# Substitutions in a nanobody against a DUF1287 protein

Target, a DUF1287 domain-containing protein from Verrucomicrobiales: MLRLHNALIVIFCLASCSVHPSDFTREQRKTIAATRWQIGKTTSYNPSYQRLKYPKGDVPIEGGVCTDVIIRTLRKGHKIDLQKEIHEDMAAHFELYPPLWGLTTPDYNIDHRRVPNIQTYLSRMGWNLPIDQIKTNYQPDDIITCAIGGVTPHIMIVSDRKGISGHWALIHNVAIGVIENDVLFNEKITAPLTGHCRISNKPL

Starting nanobody: EVQLVESGGGQVETGGSLRLSCQASGSNFDDYIMAWFRQRPGKEREFVATIPPVSGGTTYGSSVKGRFTISRDNAKSTVYLQMNSLKPEDTAVYYCYAWKNGRRSWGQGTQVTVSS

A model of the two together, with the target as the first chain:
């Protein structure tokens, strides 16, 4: 009787170590929680230019654009203020950022709210990864960018939930607020992919 | 890196048209954001137009929007600026610009002069 009890305890410990959601890191779980928290709170898409407080400026939580999902995720989940980080990097290295909007100087109201600027910042930090269609190269917490209809820059966060396709779902705001859906390799929505980034737990 | 050579500058009357070309050589042209800038007499260099590597997404400076068109031919490694309804205020040195992942190149510039 005692040996069977001890064997059950050992089996239980090994099983709990191998199957728990702890297959994701604490940092991944913080990202997903902060991103998913926005569902039901950010319920509209608003592309209007707005003057923001600096640092730590935000538009009203009820709206935003696709980039605000990432900005709010990093602020809430990781105490990273992309408004400040991107604006300061652009102020020091303006010519290294994409020349897409006719600006001659940085603008802290919008620098961080542009997909190509986020891509450039993350690449400058060494967090860019290869882009491919191999599903096992993507994991929760990853930041994905694409060109909707081949034209419109878009940015999304990889979820910890799989869709019917067997791929990770994405959390993003396309048009009607923050949603979580199965579009990672959808040819009509996320093709072509233009970026893949992973903010690692490397110390700053 | 990429080297850029502009051509097609010259003198034209007000209301006229001119097409600038910028030939690129070196690295993979298809991956570059291409742009035109200009420097008017006594002014700072200013943005004119940009075209990303993929189709669509062109952007224009407010003073040229509706009159100028940027385009690219990746097979010829060339970017164009079609300038219509030219005004004396468009008199400037026009610069081709290439940008890829923080790497940037400028052309030497081509003079455009719009006479009254």
């Amino acid at each position: 009787m005692l040996r069977l009890h001890n064997a059950l305890i050992v089996i239980f410990c090994l099983a709990s170590c191998s199957v728990h959601p702890s297959d994701f890191t604490r940092e991944q779980r913080k990202t997903i929680a902060a991103t998913r928290w926005q569902i039901g709170k950010t319920t509209s898409y608003n592309p209007s230019y707005q003057r923001l407080k600096y640092p730590k400026g935000d538009v009203p939580i009820e709206g935003g654009v696709c980039t605000d999902v990432i900005i709010r995720t990093l602020r809430k989940g990781h105490k990273i203020d992309l408004q400040k980080e991107i604006h300061e990097d652009m102020a020091a290295h303006f010519e290294l950022y994409p020349p897409l909007w006719g600006l001659t100087t940085p603008d802290y109201n919008i620098d961080h709210r542009r997909v190509p600027n986020i891509q450039t910042y993350l690449s400058r930090m060494g967090w860019n990864l290869p882009i491919d269609q191999i599903k096992t190269n993507y994991q929760p917490d990853d930041i994905i960018t694409c060109a909707i209809g081949g034209v419109t820059p878009h940015i999304m966060i990889v979820s910890d939930r799989k869709g019917i396709s067997g791929h990770w779902a994405l959390i993003h705001n396309v048009a009607i607020g923050v949603i979580e859906n199965d579009v990672l390799f959808n040819e009509k929505i996320t093709a072509p992919l233009t970026g893949h980034c992973r903010i690692s737990n490397k110390p700053l | 890196e990429v080297q850029l050579v502009e051509s097609g500058g010259g003198q034209v009357e007000t209301g006229g048209s001119l097409r600038l070309s910028c030939q690129a050589s070196g690295s993979n042209f298809d991956d570059y954001i291409m742009a035109w800038f200009r420097q008017r007499p006594g002014k700072e260099r200013e943005f004119v137009a940009t075209i990303p590597p993929v189709s669509g997404g062109t952007t224009y400076g407010s003073s040229v929007k509706g009159r100028f068109t940027i385009s690219r031919d990746n097979a010829k490694s060339t970017v164009y600026l079609q300038m219509n309804s030219l005004k004396p205020e468009d008199t400037a040195v026009y610069y081709c610009y290439a940008w890829k992942n923080g790497r940037r190149s400028w052309g030497q510039g081509t003079q455009v002069t719009v006479s009254s």

The site combined helical residues such as target Leu96, Thr120 and Ser123, a loop from Tyr97 to Gly102, and strand residues including Thr194. Nanobody numbering is sequential along the chain. All structures and binding effects were computed, and none was measured. Each mutant was built on, and compared with, the best design so far, called the baseline.

## 1. p.Arg104Asn

Binder Arg104, in CDR3, had no assignable contacts because the starting design lacked a reliable pose. The substitution was predicted to stabilize the complex and was kept. Asn104 packed against target Leu96 and hydrogen-bonded to its backbone, suggesting that a short amide suited this spot better than a long, charged side chain.

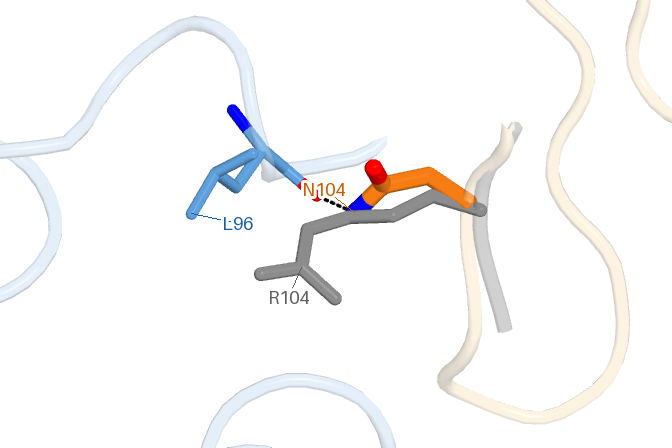
p.Arg104Asn near target Leu96, with the old binder overlaid on the new pose (old side chain gray, new orange, target blue). Here and below, any dashes link polar atoms that lie close in one sampled model; the text follows the consensus of the predictions, so the two can differ.

## 2. p.Tyr97Val/p.Gly102Thr

In CDR3, binder Tyr97 hydrogen-bonded to the backbone of target Leu96 and Tyr97 and rested on Pro99. The backbone of binder Gly102 bonded to target Ser123. The pair was computed to be strongly unfavorable and was discarded. No dependable pose remained, and either a lost ring or a crowded glycine position could have been responsible.

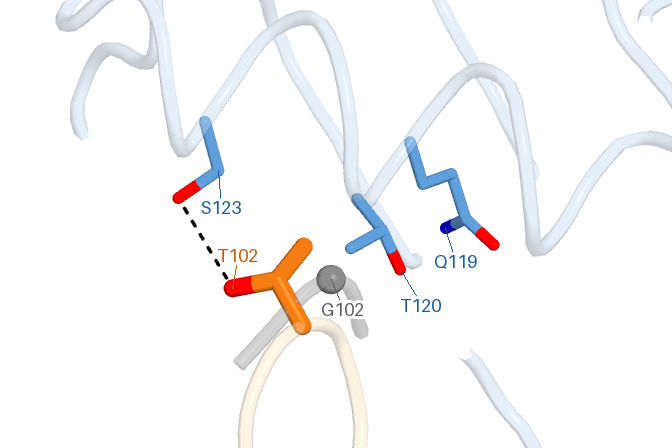
p.Gly102Thr near target Gln119, Thr120 and Ser123.

## 3. p.Trp99Tyr

Binder Trp99, in CDR3, packed against target Pro98, Pro116 and Gln119 and hydrogen-bonded to Thr120. Tyrosine was predicted to destabilize the complex severely, so tryptophan stayed. The pose became uncertain, probably because a single ring could not reproduce both the breadth of the indole and the placement of its NH donor.

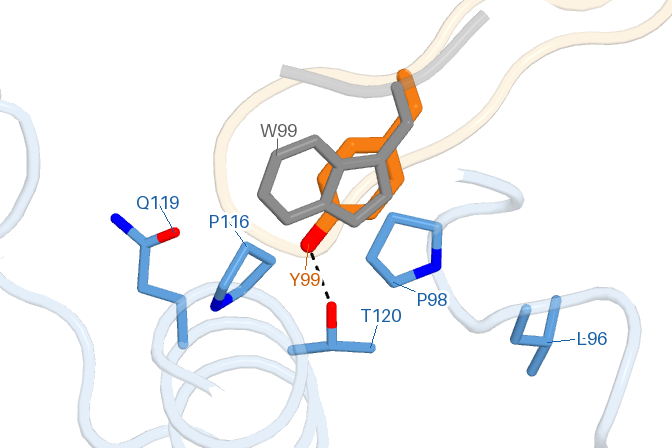
p.Trp99Tyr near target Pro98, Pro116, Gln119 and Thr120.

## 4. p.Ser55Pro/p.Gly102Val

Binder Ser55, in CDR2, had no persistent contact, while binder Gly102 made its backbone bond to target Ser123. This mutant was predicted to be highly deleterious and was dropped. It could not be placed reliably. Valine may have crowded the target helix, although proline could also have distorted CDR2.

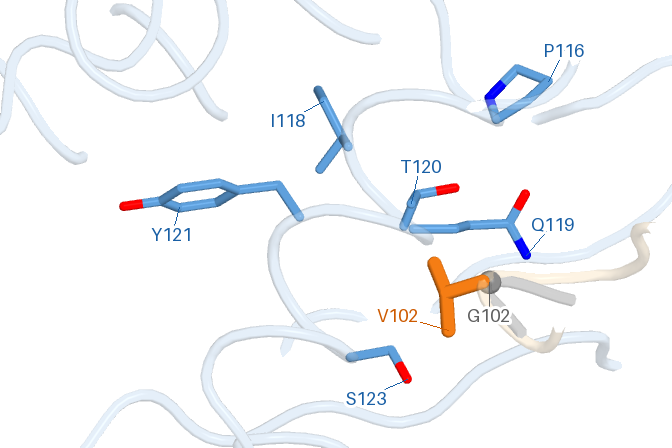
p.Gly102Val, overlaid on the earlier pose, near target Gln119, Thr120 and Ser123.

## 5. p.Ile33Val/p.Asn101Ser

Binder Ile33, in CDR1, lay against target Leu100, and binder Asn101, in CDR3, against target Thr194. The computed effect was favorable, and both substitutions entered the baseline. Val33 preserved the leucine contact, while Ser101 hydrogen-bonded to the Thr194 backbone. That bond may have helped, but the two changes were not separated.

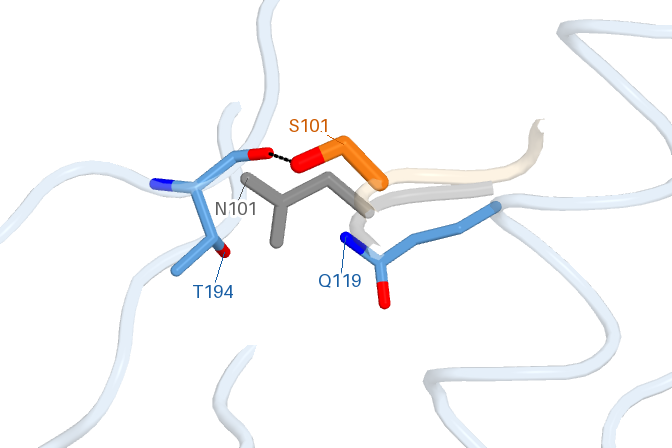
p.Asn101Ser near target Gln119 and Thr194.

## 6. p.Trp99Asp

Aspartate replaced the binder tryptophan that bridged target Pro98, Pro116, Gln119 and Thr120. A large destabilization was predicted, and the baseline stood. No credible pose emerged. A small carboxylate presumably left the prolines uncovered and was costly to bury.

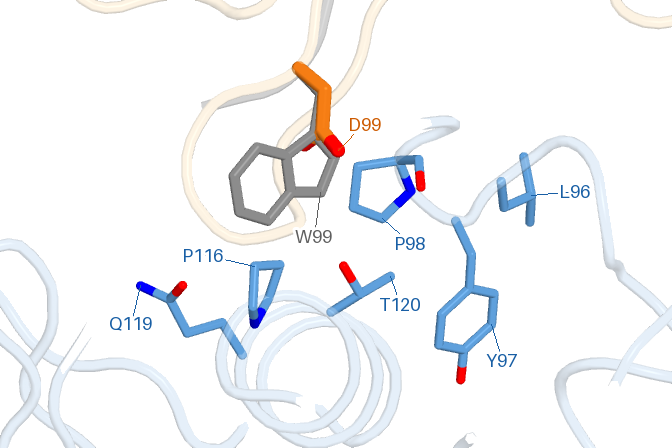
p.Trp99Asp, overlaid on the earlier pose, near target Pro98, Pro116 and Thr120.

## 7. p.Lys100Phe

Binder Lys100, in CDR3, made no lasting contact with the target. Phenylalanine was predicted to be beneficial and was carried forward. Its ring grazed target Ile131, and binder Thr50 gained a hydrogen bond to the backbone of target Pro99. With so little direct contact, the ring may have acted partly by settling the loop.

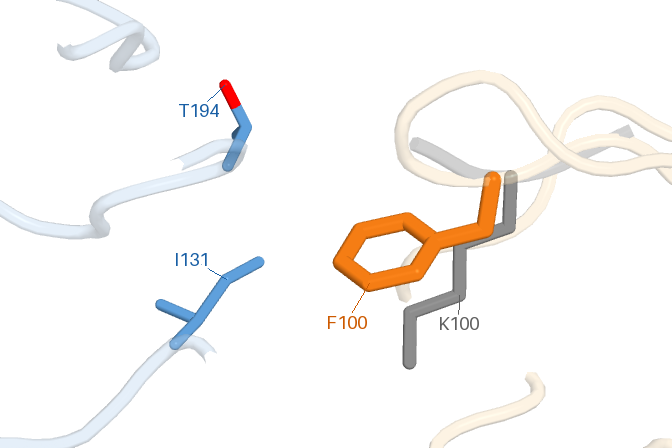
p.Lys100Phe near target Ile131 and Thr194.

## 8. p.Ser101Ile

Binder Ser101 hydrogen-bonded to the backbone of target Thr194. Isoleucine was computed to be very unfavorable and was not retained. The model no longer settled on a pose, plausibly because a branched hydrocarbon added bulk where the backbone needed a polar partner.

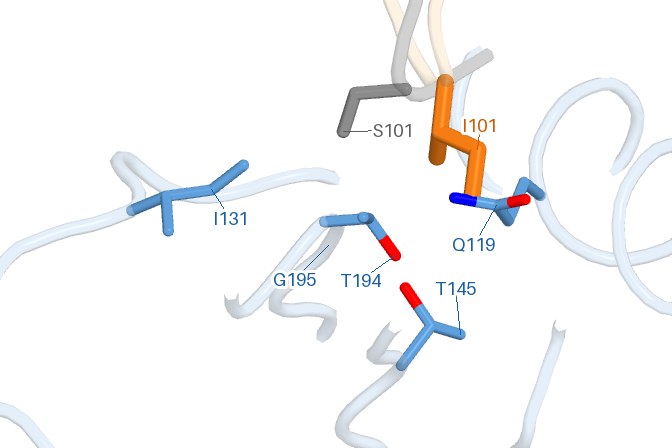
p.Ser101Ile, overlaid on the earlier pose, near target Ile131, Thr194 and Gly195.

## 9. p.Ala35Leu/p.Pro52Met

Binder Ala35, in CDR1, brushed target Pro99, and binder Pro52, in CDR2, had no consistent contact. Together the substitutions were predicted to destabilize the complex greatly, and neither was kept. The pose was unresolved. Leucine may have crowded target Pro99, or losing the binder proline may have reshaped CDR2.

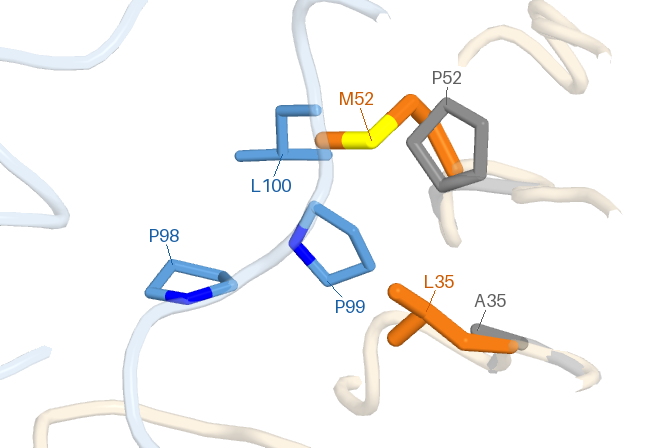
p.Ala35Leu/p.Pro52Met, overlaid on the earlier pose, near target Pro98, Pro99 and Leu100.

## 10. p.Thr59Glu/p.Tyr97Gly

Binder Thr59, in CDR2, lightly touched target Leu100, Trp101 and Gly102. Binder Tyr97 covered target Pro98 and Pro99 and bonded to the backbone of target Tyr97. The prediction was deleterious, leaving the baseline unchanged.

Glu59 packed on target Trp101, but Gly97 made no steady contact. Binder Phe47 reached target Gly102, while binder Trp99 traded target Pro116, Gln119 and Thr120 for Pro99 and the Leu96 backbone. The tryptophan may have slid toward the space that the tyrosine had vacated.

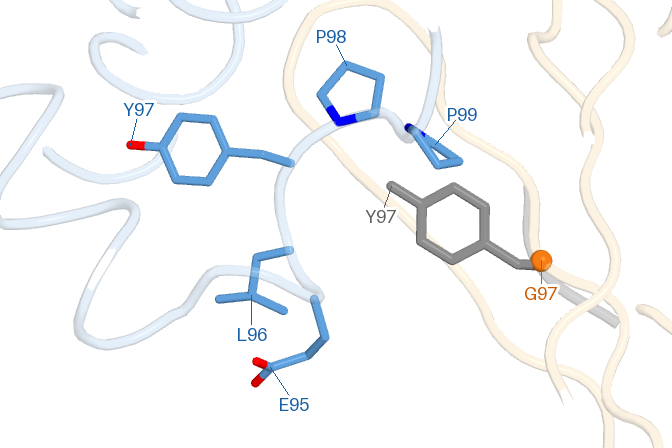
p.Tyr97Gly near target Leu96, Tyr97, Pro98 and Pro99.

## 11. p.Thr59Val/p.Arg103Val

Binder Thr59 skimmed target Leu100 through Gly102, and binder Arg103, in CDR3, skimmed target Ser123 and Asn128. This pair was predicted to stabilize the complex and became the baseline. Both valines retained those light contacts, Val59 also grazed target Pro99, and binder framework Phe37 gained packing on target Glu95. A nonpolar residue may have suited the greasy target loop, but neither valine was tested alone.

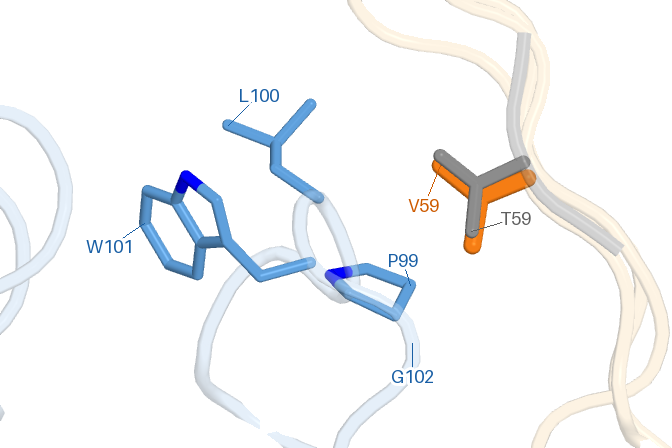
p.Thr59Val near target Pro99, Leu100, Trp101 and Gly102.

## 12. p.Phe100Tyr/p.Asn104Ile

Binder Phe100 now packed on target Ile131, while binder Asn104 packed on target Leu96 and bonded to its backbone. The mutant was computed to be unfavorable and was set aside. Tyr100 only brushed target Ile131, Leu193 and Thr194. Ile104 kept the packing without the hydrogen bond, and binder Tyr97 lost both its bond to target Leu96 and its contact with Pro98. Losing these backbone bonds was a plausible cause, though the tyrosine at 100 may have contributed.

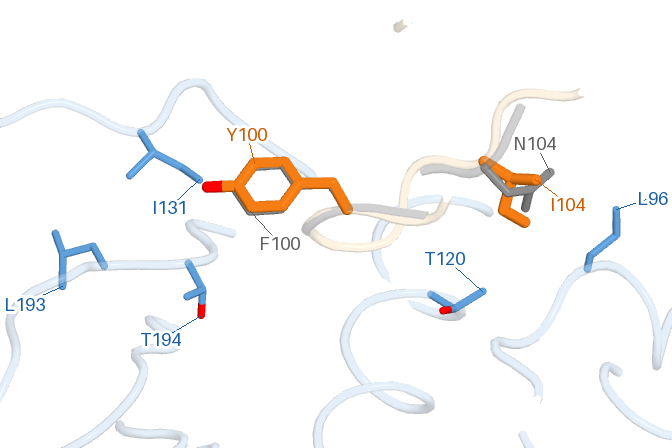
p.Phe100Tyr/p.Asn104Ile near target Leu96, Ile131, Leu193 and Thr194.

## 13. p.Asp31Leu

Binder Asp31, in CDR1, had no regular partner on the target. The substitution was predicted to be neutral and was not adopted. Leu31 likewise made no steady contact, which probably explained the indifference, although binder Phe100 gained packing on target Thr194.

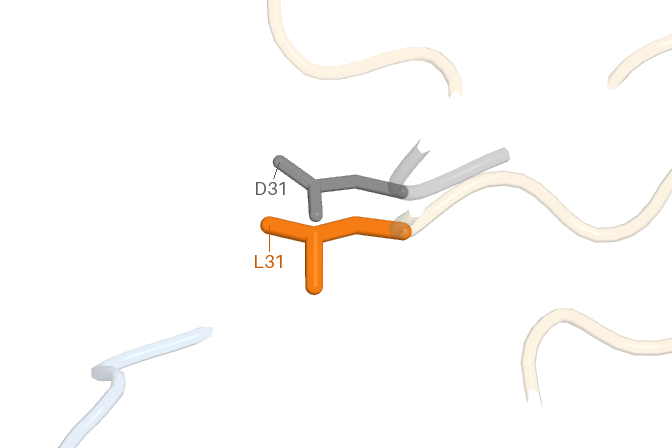
p.Asp31Leu, with no target residue close enough to draw.

## 14. p.Gly102Ile

Binder Gly102 met target Ser123 through a backbone hydrogen bond. Isoleucine was predicted to be severely deleterious, and glycine remained. No trustworthy pose was found, suggesting that a branched side chain obstructed this close approach or disfavored the loop's conformation.

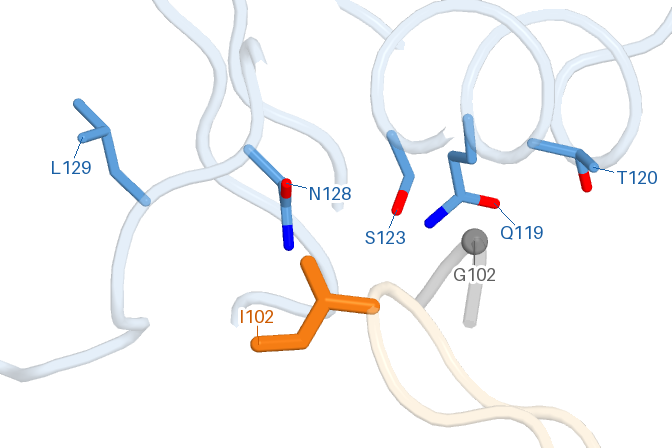
p.Gly102Ile, overlaid on the earlier pose, near target Thr120, Ser123 and Asn128.

## 15. p.Gly102Thr

Threonine, on its own this time, replaced the binder glycine bonded to target Ser123. The computed effect was strongly unfavorable, and the mutant was discarded. The pose was again lost, so this substitution could have accounted for mutant 2 by itself. A hydroxyl apparently did not compensate for branching here.

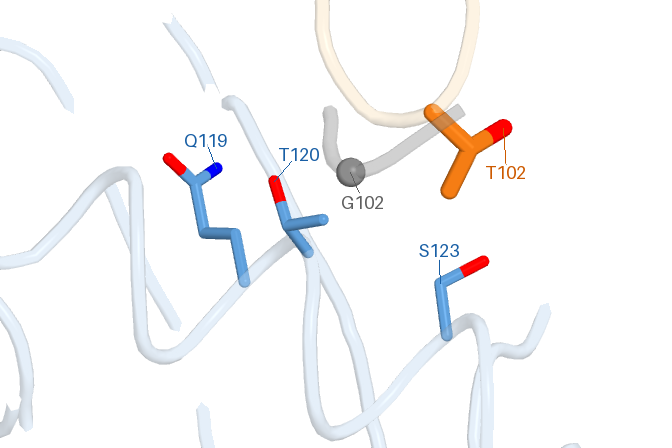
p.Gly102Thr near target Gln119, Thr120 and Ser123.

## 16. p.Trp99Leu

Binder Trp99 still spanned target Pro98, Pro116 and Gln119 and bonded to Thr120. With leucine, the complex was predicted to be greatly destabilized, so the baseline held. The mutant had no well-defined pose. Hydrophobicity alone seemed insufficient without the broad ring and its donor.

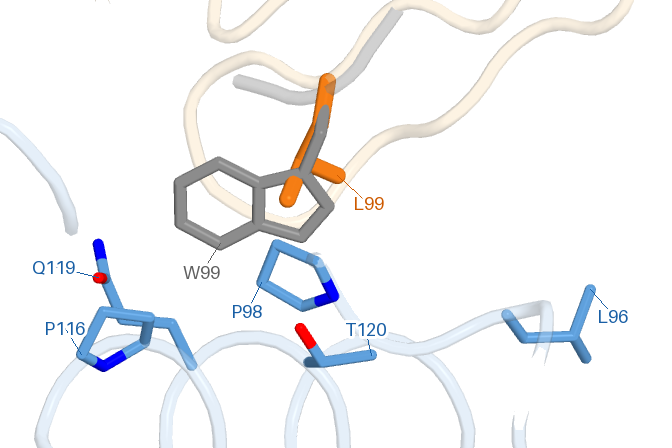
p.Trp99Leu, overlaid on the earlier pose, near target Pro98, Pro116 and Thr120.

## 17. p.Ser101Asn

This substitution restored the starting residue at binder position 101, where serine bonded to the target Thr194 backbone. It was predicted to be highly deleterious, and serine stayed. Yet Asn101 made that bond too and also packed on Thr194, so the contacts did not explain the result.

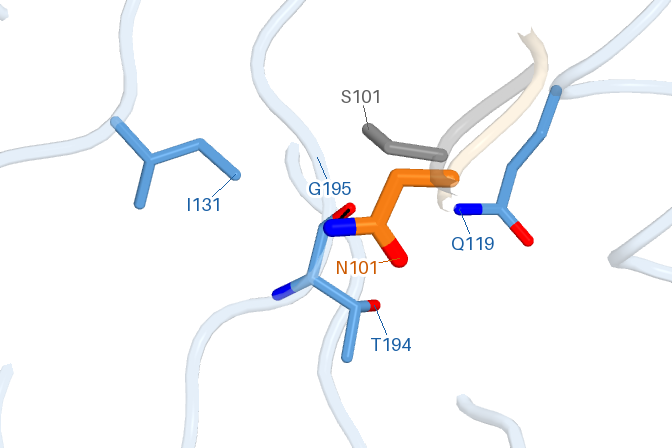
p.Ser101Asn near target Gln119, Ile131, Thr194 and Gly195.

## 18. p.Phe100Gly

Binder Phe100 rested against target Ile131. Glycine was computed to be very unfavorable and was not kept. The pose became unreliable. Because lysine had supported a pose without steady contact, added loop flexibility probably mattered alongside the lost packing.

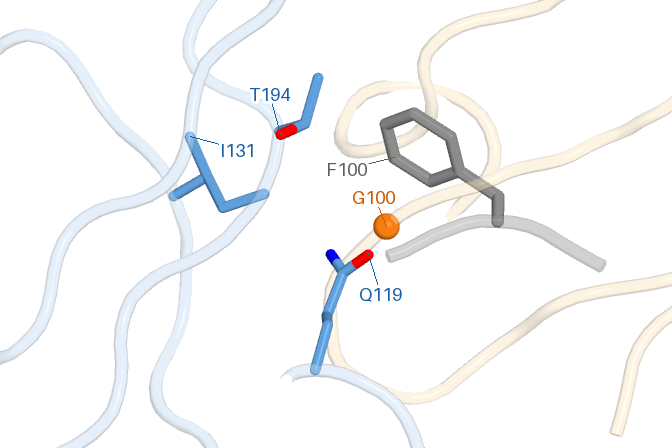
p.Phe100Gly near target Gln119, Ile131 and Thr194.

## The final design

Mutant 11 was the best overall, carrying p.Ile33Val/p.Thr59Val/p.Lys100Phe/p.Asn101Ser/p.Arg103Val/p.Arg104Asn. Its complex was predicted to be far more stable than that of the start, with a confidently modelled interface.

Final nanobody: EVQLVESGGGQVETGGSLRLSCQASGSNFDDYVMAWFRQRPGKEREFVATIPPVSGGTVYGSSVKGRFTISRDNAKSTVYLQMNSLKPEDTAVYYCYAWFSGVNSWGQGTQVTVSS

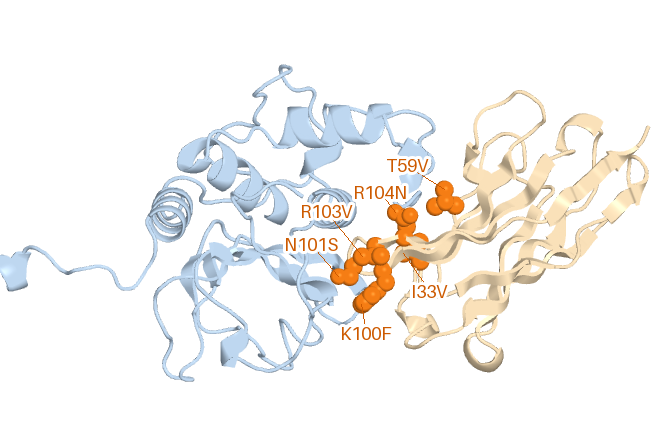
The final complex, with the target pale blue, the binder pale orange and the side chains that differ from the start as orange spheres.

## What this target wants

The predictions favored an interface centered on CDR3. Binder position 99 needed tryptophan to span the target prolines and bond to Thr120, and position 102 favored glycine beside target Ser123. Serine at 101 and asparagine at 104 supplied short polar partners for the backbone of target Thr194 and Leu96. Phenylalanine at 100 covered target Ile131, and tyrosine at 97 covered target Pro98 and Pro99, though it was never substituted alone.

Around this core, binder Phe37, Phe47 and Thr50 met target Pro99. Binder Val33, Val54 and Trp106 packed on target Leu100, Val151 and Glu95, respectively.

The predictions argued against smaller residues at binder position 99, branched ones at 102, glycine at 100, and isoleucine or asparagine at 101. Paired substitutions also cast doubt on bulk at 35 and on losing the amide at 104.